Designing an antibody against a Pseudomonas DUF892 protein

The target is a DUF892 domain-containing protein from Pseudomonas: MGTTEHEKQADAHREVMERLCREYGEALKTYDMAKAARDSALAAQLELVVAEKSNVMQAYMERNLKGTDAALH

The starting antibody Fv, numbered sequentially along each chain, is: VH: QVQLVQSGPEVKKPGASVKVSCKASGYSLDFRAVSWVRQAPGQGLEWLGWIDYRTGNTNYAQKFQGRVTMTTDTSTSTASMELRSLRSDDTAVYYCARDFFFYMNPGGRSIHIWFDPWGQGTLVTVSS VL: DIQMTQSPVSLSASVGDRVTITCRASQSIYNDLNWYQQKPGRAPKLLIYYASMLGTGGPSRFSGRGSETEFSLTISSLQPEDFATYYCQQSYSGPLTFGQGTKLEIK

Predicted complex (target, then binder):
């Protein structure tokens, strides 16, 4: 039994969420390294990058995951 | 393939403690949380709390405050939950689950998306 | 704490039927609602996340609807393997609470 177009679309969204979360996690890792090195200027810059990655995930959820109603199709 | 493998079943007397472990294979728990959920025989699902795998920050359900401790060991990709002062009504299957989450902003609230995957469950029996 | 109330508590249906299970939150949880399927002796499995998004390996006959306080899970054509208990779960605010479950039996 093959995957339906609806299932493929759901898989695609999940893959994007996983990728965005991985990018968020890499930013966190880099931030943690700057803090461990006591490089406060770099840590402050990286905190903004972490915030940006979180904002990207929130925007993706709001734009792409909210309000879809399969029963209206 | 991602799996969470839990420690084996436990039989305890009232007043004892139990520690259930949850080991990830096939992926890292970095940047995720581990949520713990239990199910008494014939009953529904009850959330106990979550632990941020990276930081060790925890959030416990009020019912379990003071009796539960959640920890992580990043060197072994393991999360653990200890429940103390056991009573017979703590008899349940205890599950760990990978909790896909992130923070809205530094110092902000956590956003939890889904629990996937789940461990196979650990039966804890408390009998007098 | 946010209470989640499922309806019905149990139901029986025939293969091929359309089945709908409902979940009501005690306050708005926006779209932060998941559905899990649990078969006897097994761990729960994510079925729907964010109210309407199909989880990994979830068949498209499952669909989720709703927002704010009123949510539903629909199975468009019931299959024998859909015998299970279904739980809704809010992920908006800790404690992350579950509905009491709906046991679906196949006639």
């Amino acid at each position: 039994m093959g995957t339906t177009e609806h299932e493929k679309q759901a898989d695609a969204h999940r893959e994007v969420m996983e990728r965005l979360c991985r990018e968020y996690g890499e930013a966190l890792k880099t931030y943690d390294m700057a803090k461990a090195a006591r490089d406060s200027a770099l840590a402050a810059q990286l905190e903004l990058v972490v915030a940006e990655k979180s904002n990207v995930m929130q925007a993706y959820m709001e734009r792409n995951l909210k309000g879809t109603d399969a029963a209206l199709h | 393939q991602v799996q969470l493998v839990q420690s084996g079943p436990e039989v305890k007397k009232p007043g004892a403690s139990v520690k259930v472990s949850c080991k990830a294979s096939g992926y890292s728990l970095d940047f995720r949380a581990v949520s713990w959920v239990r199910q008494a025989p014939g009953q529904g699902l009850e959330w106990l709390g979550w632990i941020d795998y990276r930081t060790g920050n925890t959030n416990y359900a009020q019912k379990f405050q003071g009796r539960v401790t959640m920890t992580t060991d990043t060197s072994t990709s393991t999360a653990s939950m200890e429940l103390r002062s056991l009573r017979s009504d703590d008899t349940a299957v205890y599950y760990c689950a990978r909790d896909f989450f992130f923070y809205m902003n530094p110092g902000g609230r956590s956003i939890h998306i889904w629990f996937d995957p789940w461990g196979q469950g650990t039966l804890v029996t408390v009998s007098s | 704490d946010i209470q989640m109330t499922q309806s019905p508590v149990s139901l029986s249906a025939s293969v091929g039927d359309r089945v709908t299970i409902t979940c009501r939150a005690s306050q708005s949880i926006y779209n932060d609602l998941n559905w899990y399927q649990q078969k006897p002796g097994r761990a729960p499995k994510l079925l729907i996340y964010y109210a309407s998004m199909l989880g990994t390996g979830g068949p498209s006959r499952f669909s989720g609807r709703g927002s704010e306080t009123e949510f539903s899970l629909t199975i468009s054509s019931l299959q024998p393997e859909d015998f299970a208990t279904y739980y809704c779960q809010q992920s908006y605010s800790g404690p992350l609470t579950f509905g009491q479950g709906t046991k679906l039996e196949i006639k």

Every structure and effect reported here is a computer prediction, not a measurement.

What does I to Y at heavy position 113, in CDR-H3, do? Predicted binding is far weaker, so the starting design remains the incumbent. The isoleucine rests against target M61, whereas the tyrosine variant cannot be placed reliably. A large ring with a polar tip may fit poorly at this hydrophobic spot.

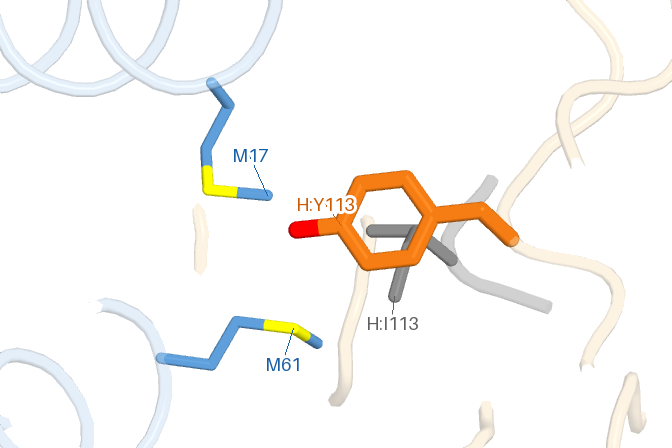
I to Y at heavy position 113 beside target M17 and M61, with the old side chain gray, the new one orange and target residues blue. Only one of the repeated predictions is pictured each time, with dashes for its possible hydrogen bonds; some don't hold up in repeat predictions, and the text doesn't count them.

How does Y to F at heavy position 103, also in CDR-H3, fare? The swap is expected to hurt and is dropped. Both residues make backbone hydrogen bonds with target Y24 and S54, so the contacts do not explain the cost of removing the hydroxyl.

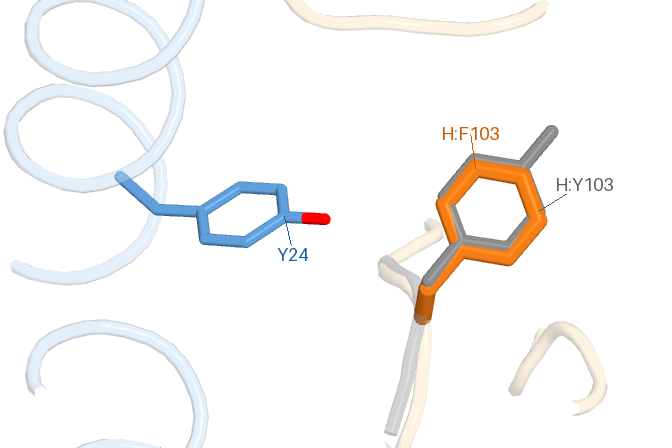
Y to F at heavy position 103, beside target Y24.

What if one round combines R to V at heavy position 32 (CDR-H1), R to E at heavy position 54 (CDR-H2) and G to R at light position 55 (CDR-L2)? Predicted binding is much weaker, and none is kept. In the incumbent, heavy R32 forms a salt bridge with target E18, heavy R54 forms one with target D32, and light G55 grazes target R14. The variant has no dependable pose. Glutamate may be repelled by target D32, but the three effects cannot be separated.

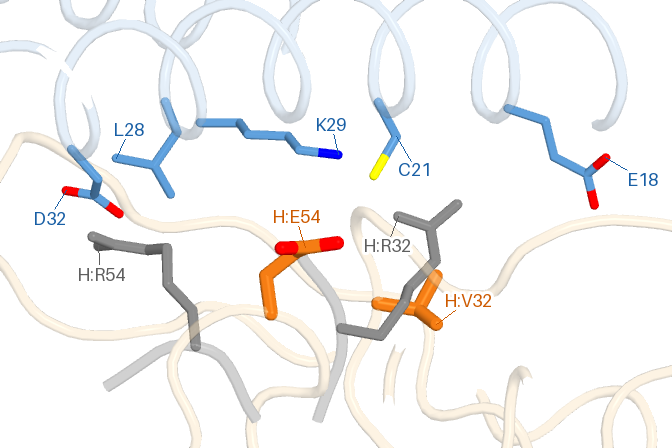
R to V at heavy position 32 and R to E at heavy position 54, with target E18, C21, L28 and D32.

What comes of M to F at light position 53, in CDR-L2? It is predicted to boost binding and gives a new incumbent. Both side chains lie against target H13 and L65, which a flat, rigid ring may cover better. Elsewhere, heavy R109 gains a hydrogen bond to target H73, and light N31 gains bonds to target L65 and K66. Heavy I111 leaves target Q58, and light T56 loses its bond to target R14.

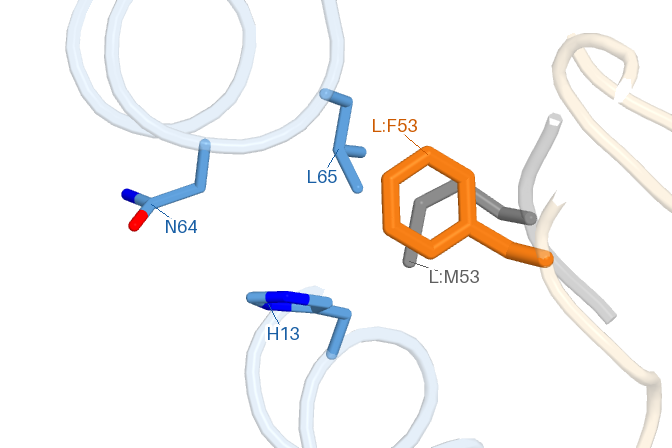
M to F at light position 53, with target H13, N64 and L65.

How does the design respond to R to L at heavy position 109, in CDR-H3? The swap is expected to hurt badly, so arginine stays. It touches target H73 and hydrogen-bonds to that residue's backbone, while the leucine variant has no trustworthy placement. Leucine's side chain cannot make that bond, though the trouble could instead be a greasy group at a site better suited to a polar one.

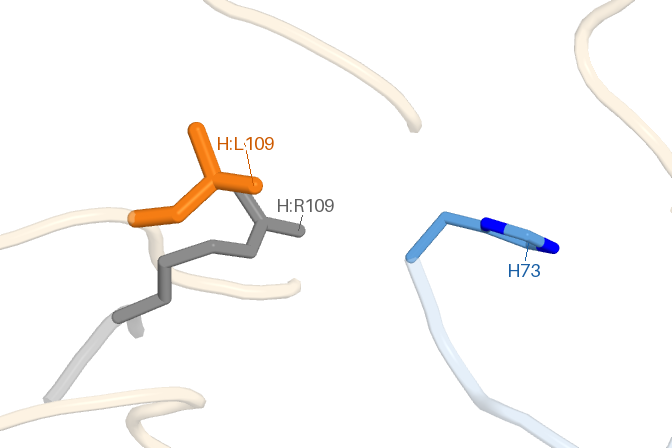
R to L at heavy position 109 near target H73, with the variant laid onto the earlier pose.

What about N to F at light position 31, in CDR-L1? Predicted binding is weaker, and the incumbent stands. Asparagine hydrogen-bonds to target K66 and the backbone of target L65. Phenylalanine meets target H13, R14, M17 and L65 in a different pose, which suggests that its new packing comes at the price of a better overall arrangement.

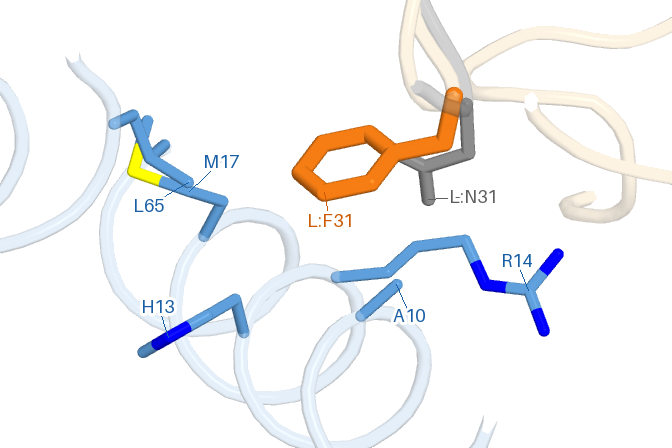
N to F at light position 31 near target H13, R14, M17 and L65, with the old binder laid onto the new pose.

What follows from Y to F at light position 49, in the framework? It is predicted to diminish binding sharply and is discarded. Tyrosine's hydrogen bond to the backbone of target R14 gives way to packing against target R14 and L65, while light T56 regains its bond to that arginine. The missing hydroxyl may matter for a ring of this size, but the contacts hardly account for so large a drop.

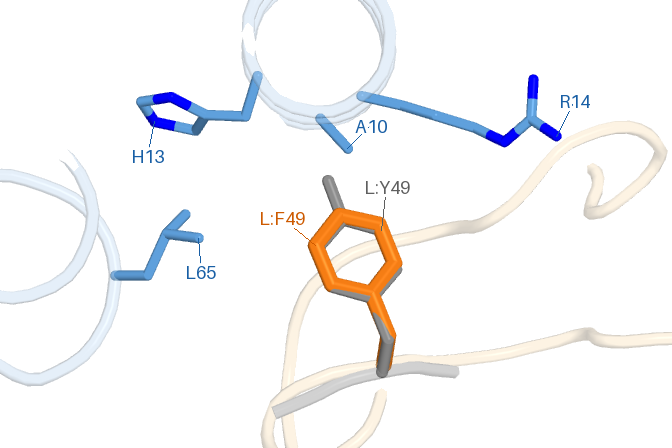
Y to F at light position 49, with target A10, H13, R14 and L65.

What is the joint effect of F to L at heavy position 101 (CDR-H3), Y to F at light position 30 (CDR-L1) and F to V at light position 53? The set is expected to hurt and is left behind. The pose shifts, and heavy 101 brushes target Y24 instead of C21. Light 30 loses target H73, and light 53 trades target H13 for M17. A salt bridge from light D32 to target K66 also disappears. No single swap can be blamed.

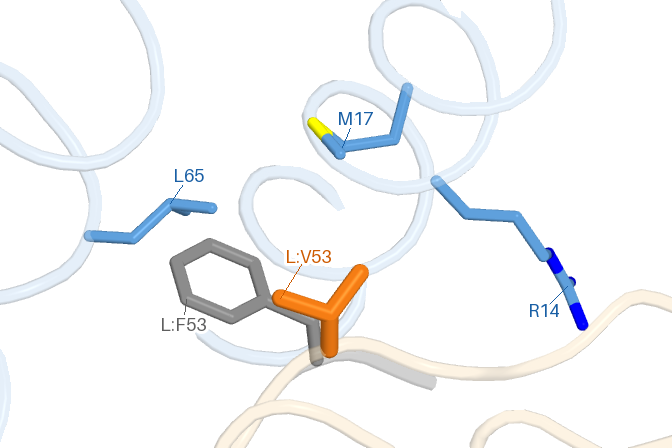
F to V at light position 53 near target R14, M17 and L65, with the old binder laid onto the new pose.

Where does R to M at heavy position 32 lead? Predicted binding is stronger, and methionine joins the incumbent. The salt bridge to target E18 is replaced by packing against target C21, and light T56 gains a hydrogen bond to target D11. A flexible nonpolar chain plausibly suits the cysteine, and a salt bridge can be worth little once its charges have been pulled away from water.

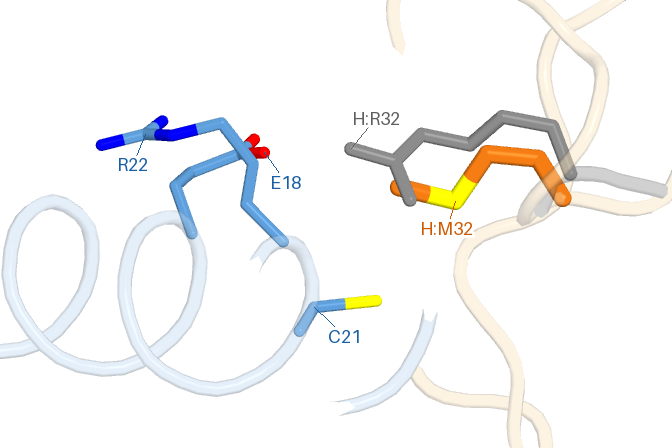
R to M at heavy position 32, with target E18, C21 and R22.

How does F to I at light position 53 compare? It is predicted to diminish binding, so phenylalanine is retained. Isoleucine still touches target H13 but loses L65, and heavy M104 and R109 lose target L72 and H73, respectively. The shorter, branched side chain probably cannot span the surface that the ring covers.

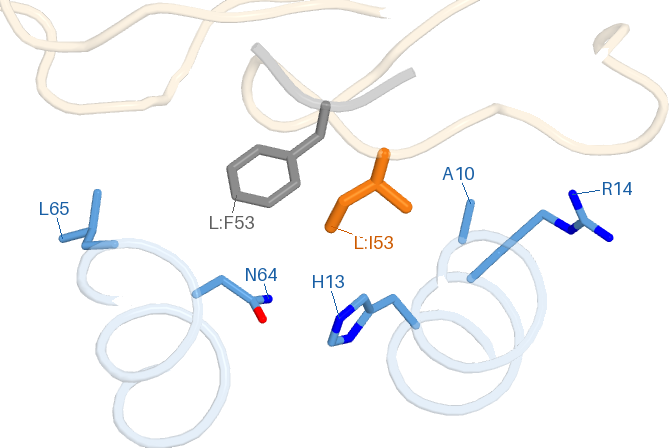
F to I at light position 53, with target A10, H13, R14, N64 and L65.

What happens with M to E at heavy position 104, in CDR-H3? Predicted binding is about the same, and the incumbent is unchanged. Backbone hydrogen bonds with target S54 and Q58 survive, while methionine's packing against target Q58, L72 and H73 goes. This position seems to contribute mainly through its backbone.

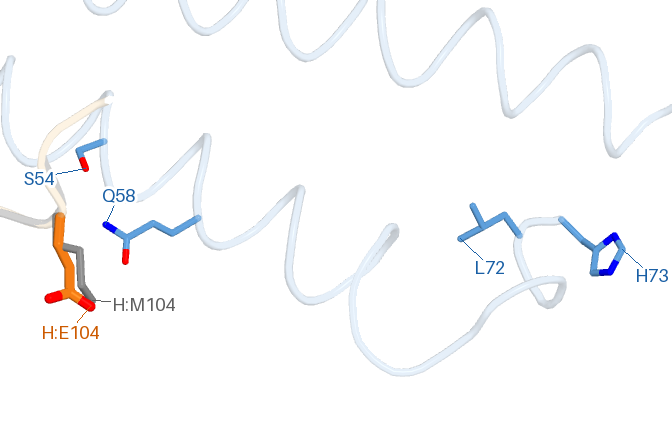
M to E at heavy position 104, with target S54, Q58, L72 and H73.

And if M to E at heavy position 104 comes with R to S at heavy position 109 and Y to W at light position 49? The combination is expected to help, and all three swaps are carried forward. Heavy E104 keeps the backbone bonds, while heavy S109 gives up target H73 and has no lasting contact. Light 49 exchanges a hydrogen bond, by now to target D11, for packing against target H13, R14, M17 and L65. Heavy W114 also gains target E18. Tryptophan's broad ring is a plausible contributor, but this round does not isolate it.

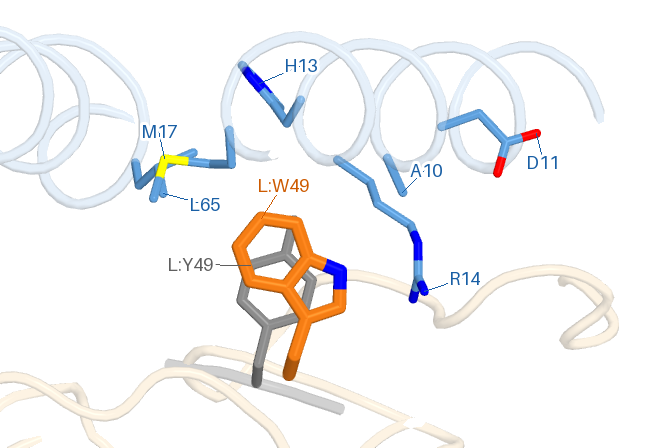
Y to W at light position 49, with target D11, H13, R14, M17 and L65.

What does Y to W do next door, at light position 50 in CDR-L2? Predicted binding is weaker, and tyrosine stays. Either ring sits against target M61, L65 and K66, but with the swap light W49 loses target M17, light L54 loses target E7 and heavy W114 loses target E18. The added bulk may nudge other residues out of place.

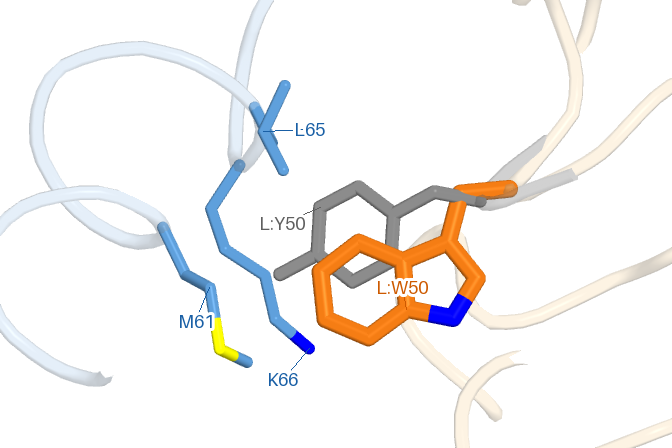
Y to W at light position 50, with target M61, L65 and K66.

How do F to Y at heavy position 102, Y to P at heavy position 103 and F to L at light position 53 fare together? They are predicted to diminish binding greatly and are rejected. No credible pose emerges. In the incumbent, heavy F102 nestles among target Y24, M57, Q58 and M61, heavy Y103 makes backbone bonds, and light F53 covers target A10, H13, L65 and T68. A buried hydroxyl, proline's constrained backbone and missing amide hydrogen, or the loss of a ring could each contribute.

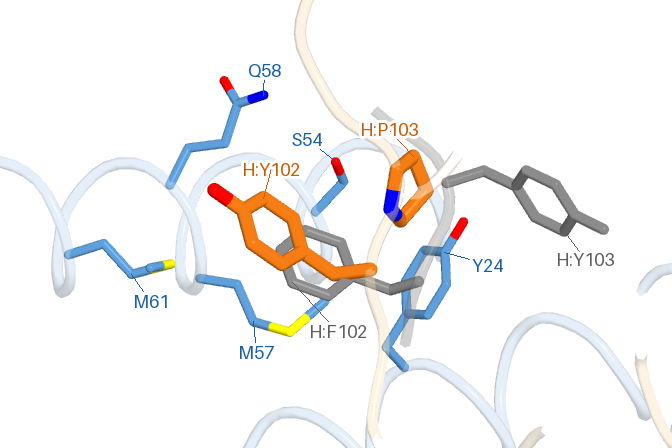
F to Y at heavy position 102 and Y to P at heavy position 103, with target Y24, S54, M57, Q58 and M61.

What results from I to L at heavy position 113? Predicted binding is essentially unchanged, and isoleucine remains. Leucine keeps the contact with target M61 but loses the one with M17. Taken with the tyrosine round, this suggests that modest size and nonpolar character matter more here than exact branching.

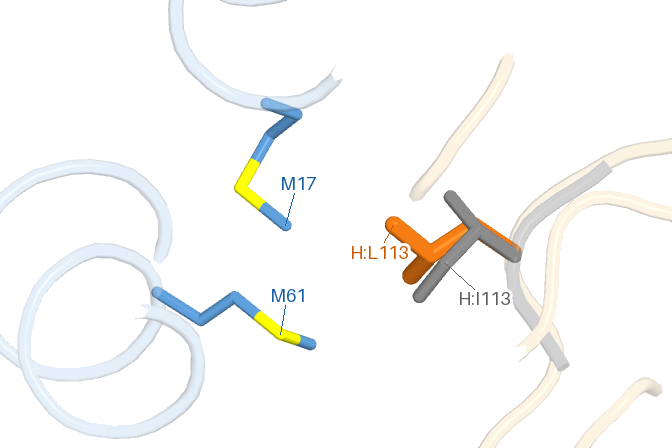
I to L at heavy position 113, with target M17 and M61.

What is the effect of R to K at heavy position 54? The swap is expected to hurt severely and is not adopted. Arginine lies against target L28 and forms a salt bridge with D32, whereas lysine pairs with target E47 in a shifted pose. Positive charge alone appears insufficient, and arginine's reach and flat, multiply hydrogen-bonding tip may hold the alignment.

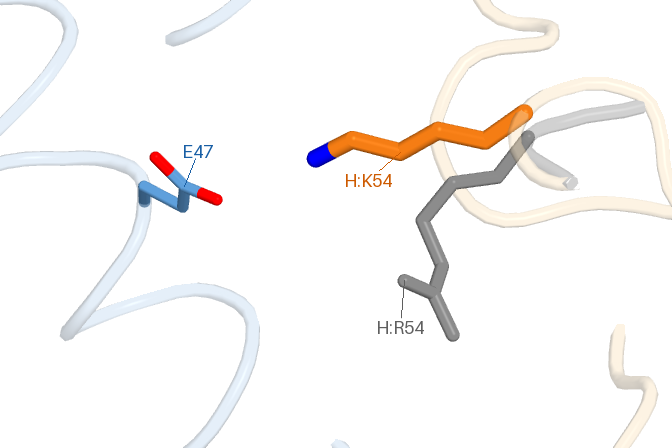
R to K at heavy position 54 near target E47, with the old binder laid onto the new pose.

The best design carries heavy M32, E104 and S109 with light W49 and F53, and its predicted binding is far stronger than the starting design's: VH: QVQLVQSGPEVKKPGASVKVSCKASGYSLDFMAVSWVRQAPGQGLEWLGWIDYRTGNTNYAQKFQGRVTMTTDTSTSTASMELRSLRSDDTAVYYCARDFFFYENPGGSSIHIWFDPWGQGTLVTVSS VL: DIQMTQSPVSLSASVGDRVTITCRASQSIYNDLNWYQQKPGRAPKLLIWYASFLGTGGPSRFSGRGSETEFSLTISSLQPEDFATYYCQQSYSGPLTFGQGTKLEIK

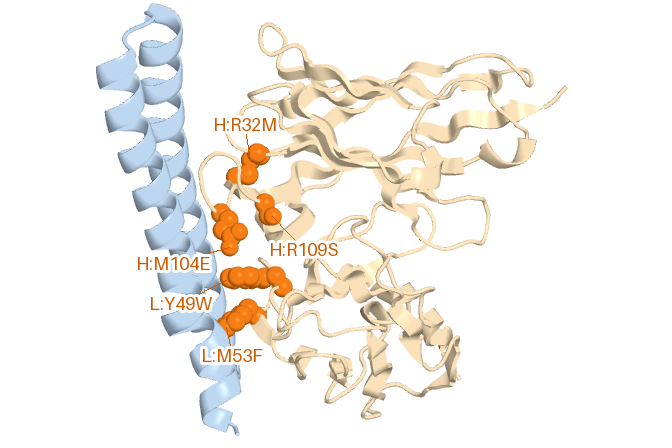
The whole final complex, with the target pale blue, the binder pale orange and side chains that differ from the start as orange spheres.

The predictions favor a binder that covers this target's helices with well-fitted nonpolar side chains and a few polar anchors. On the heavy chain, F100 and F102 cover the surface around target M17, C21, Y24 and M61, while positions 103 and 104 supply backbone hydrogen bonds. Single swaps favor methionine at heavy 32, arginine at heavy 54, tyrosine at heavy 103, and isoleucine or leucine at heavy 113. On the light chain, aromatic W49, Y50 and F53 gather around target L65, although light W49, like heavy S109, is supported only in combination.

The predictions argue against lysine at heavy 54, leucine at heavy 109, tyrosine at heavy 113, phenylalanine at light 31 or 49, tryptophan at light 50, and a smaller branched residue at light 53.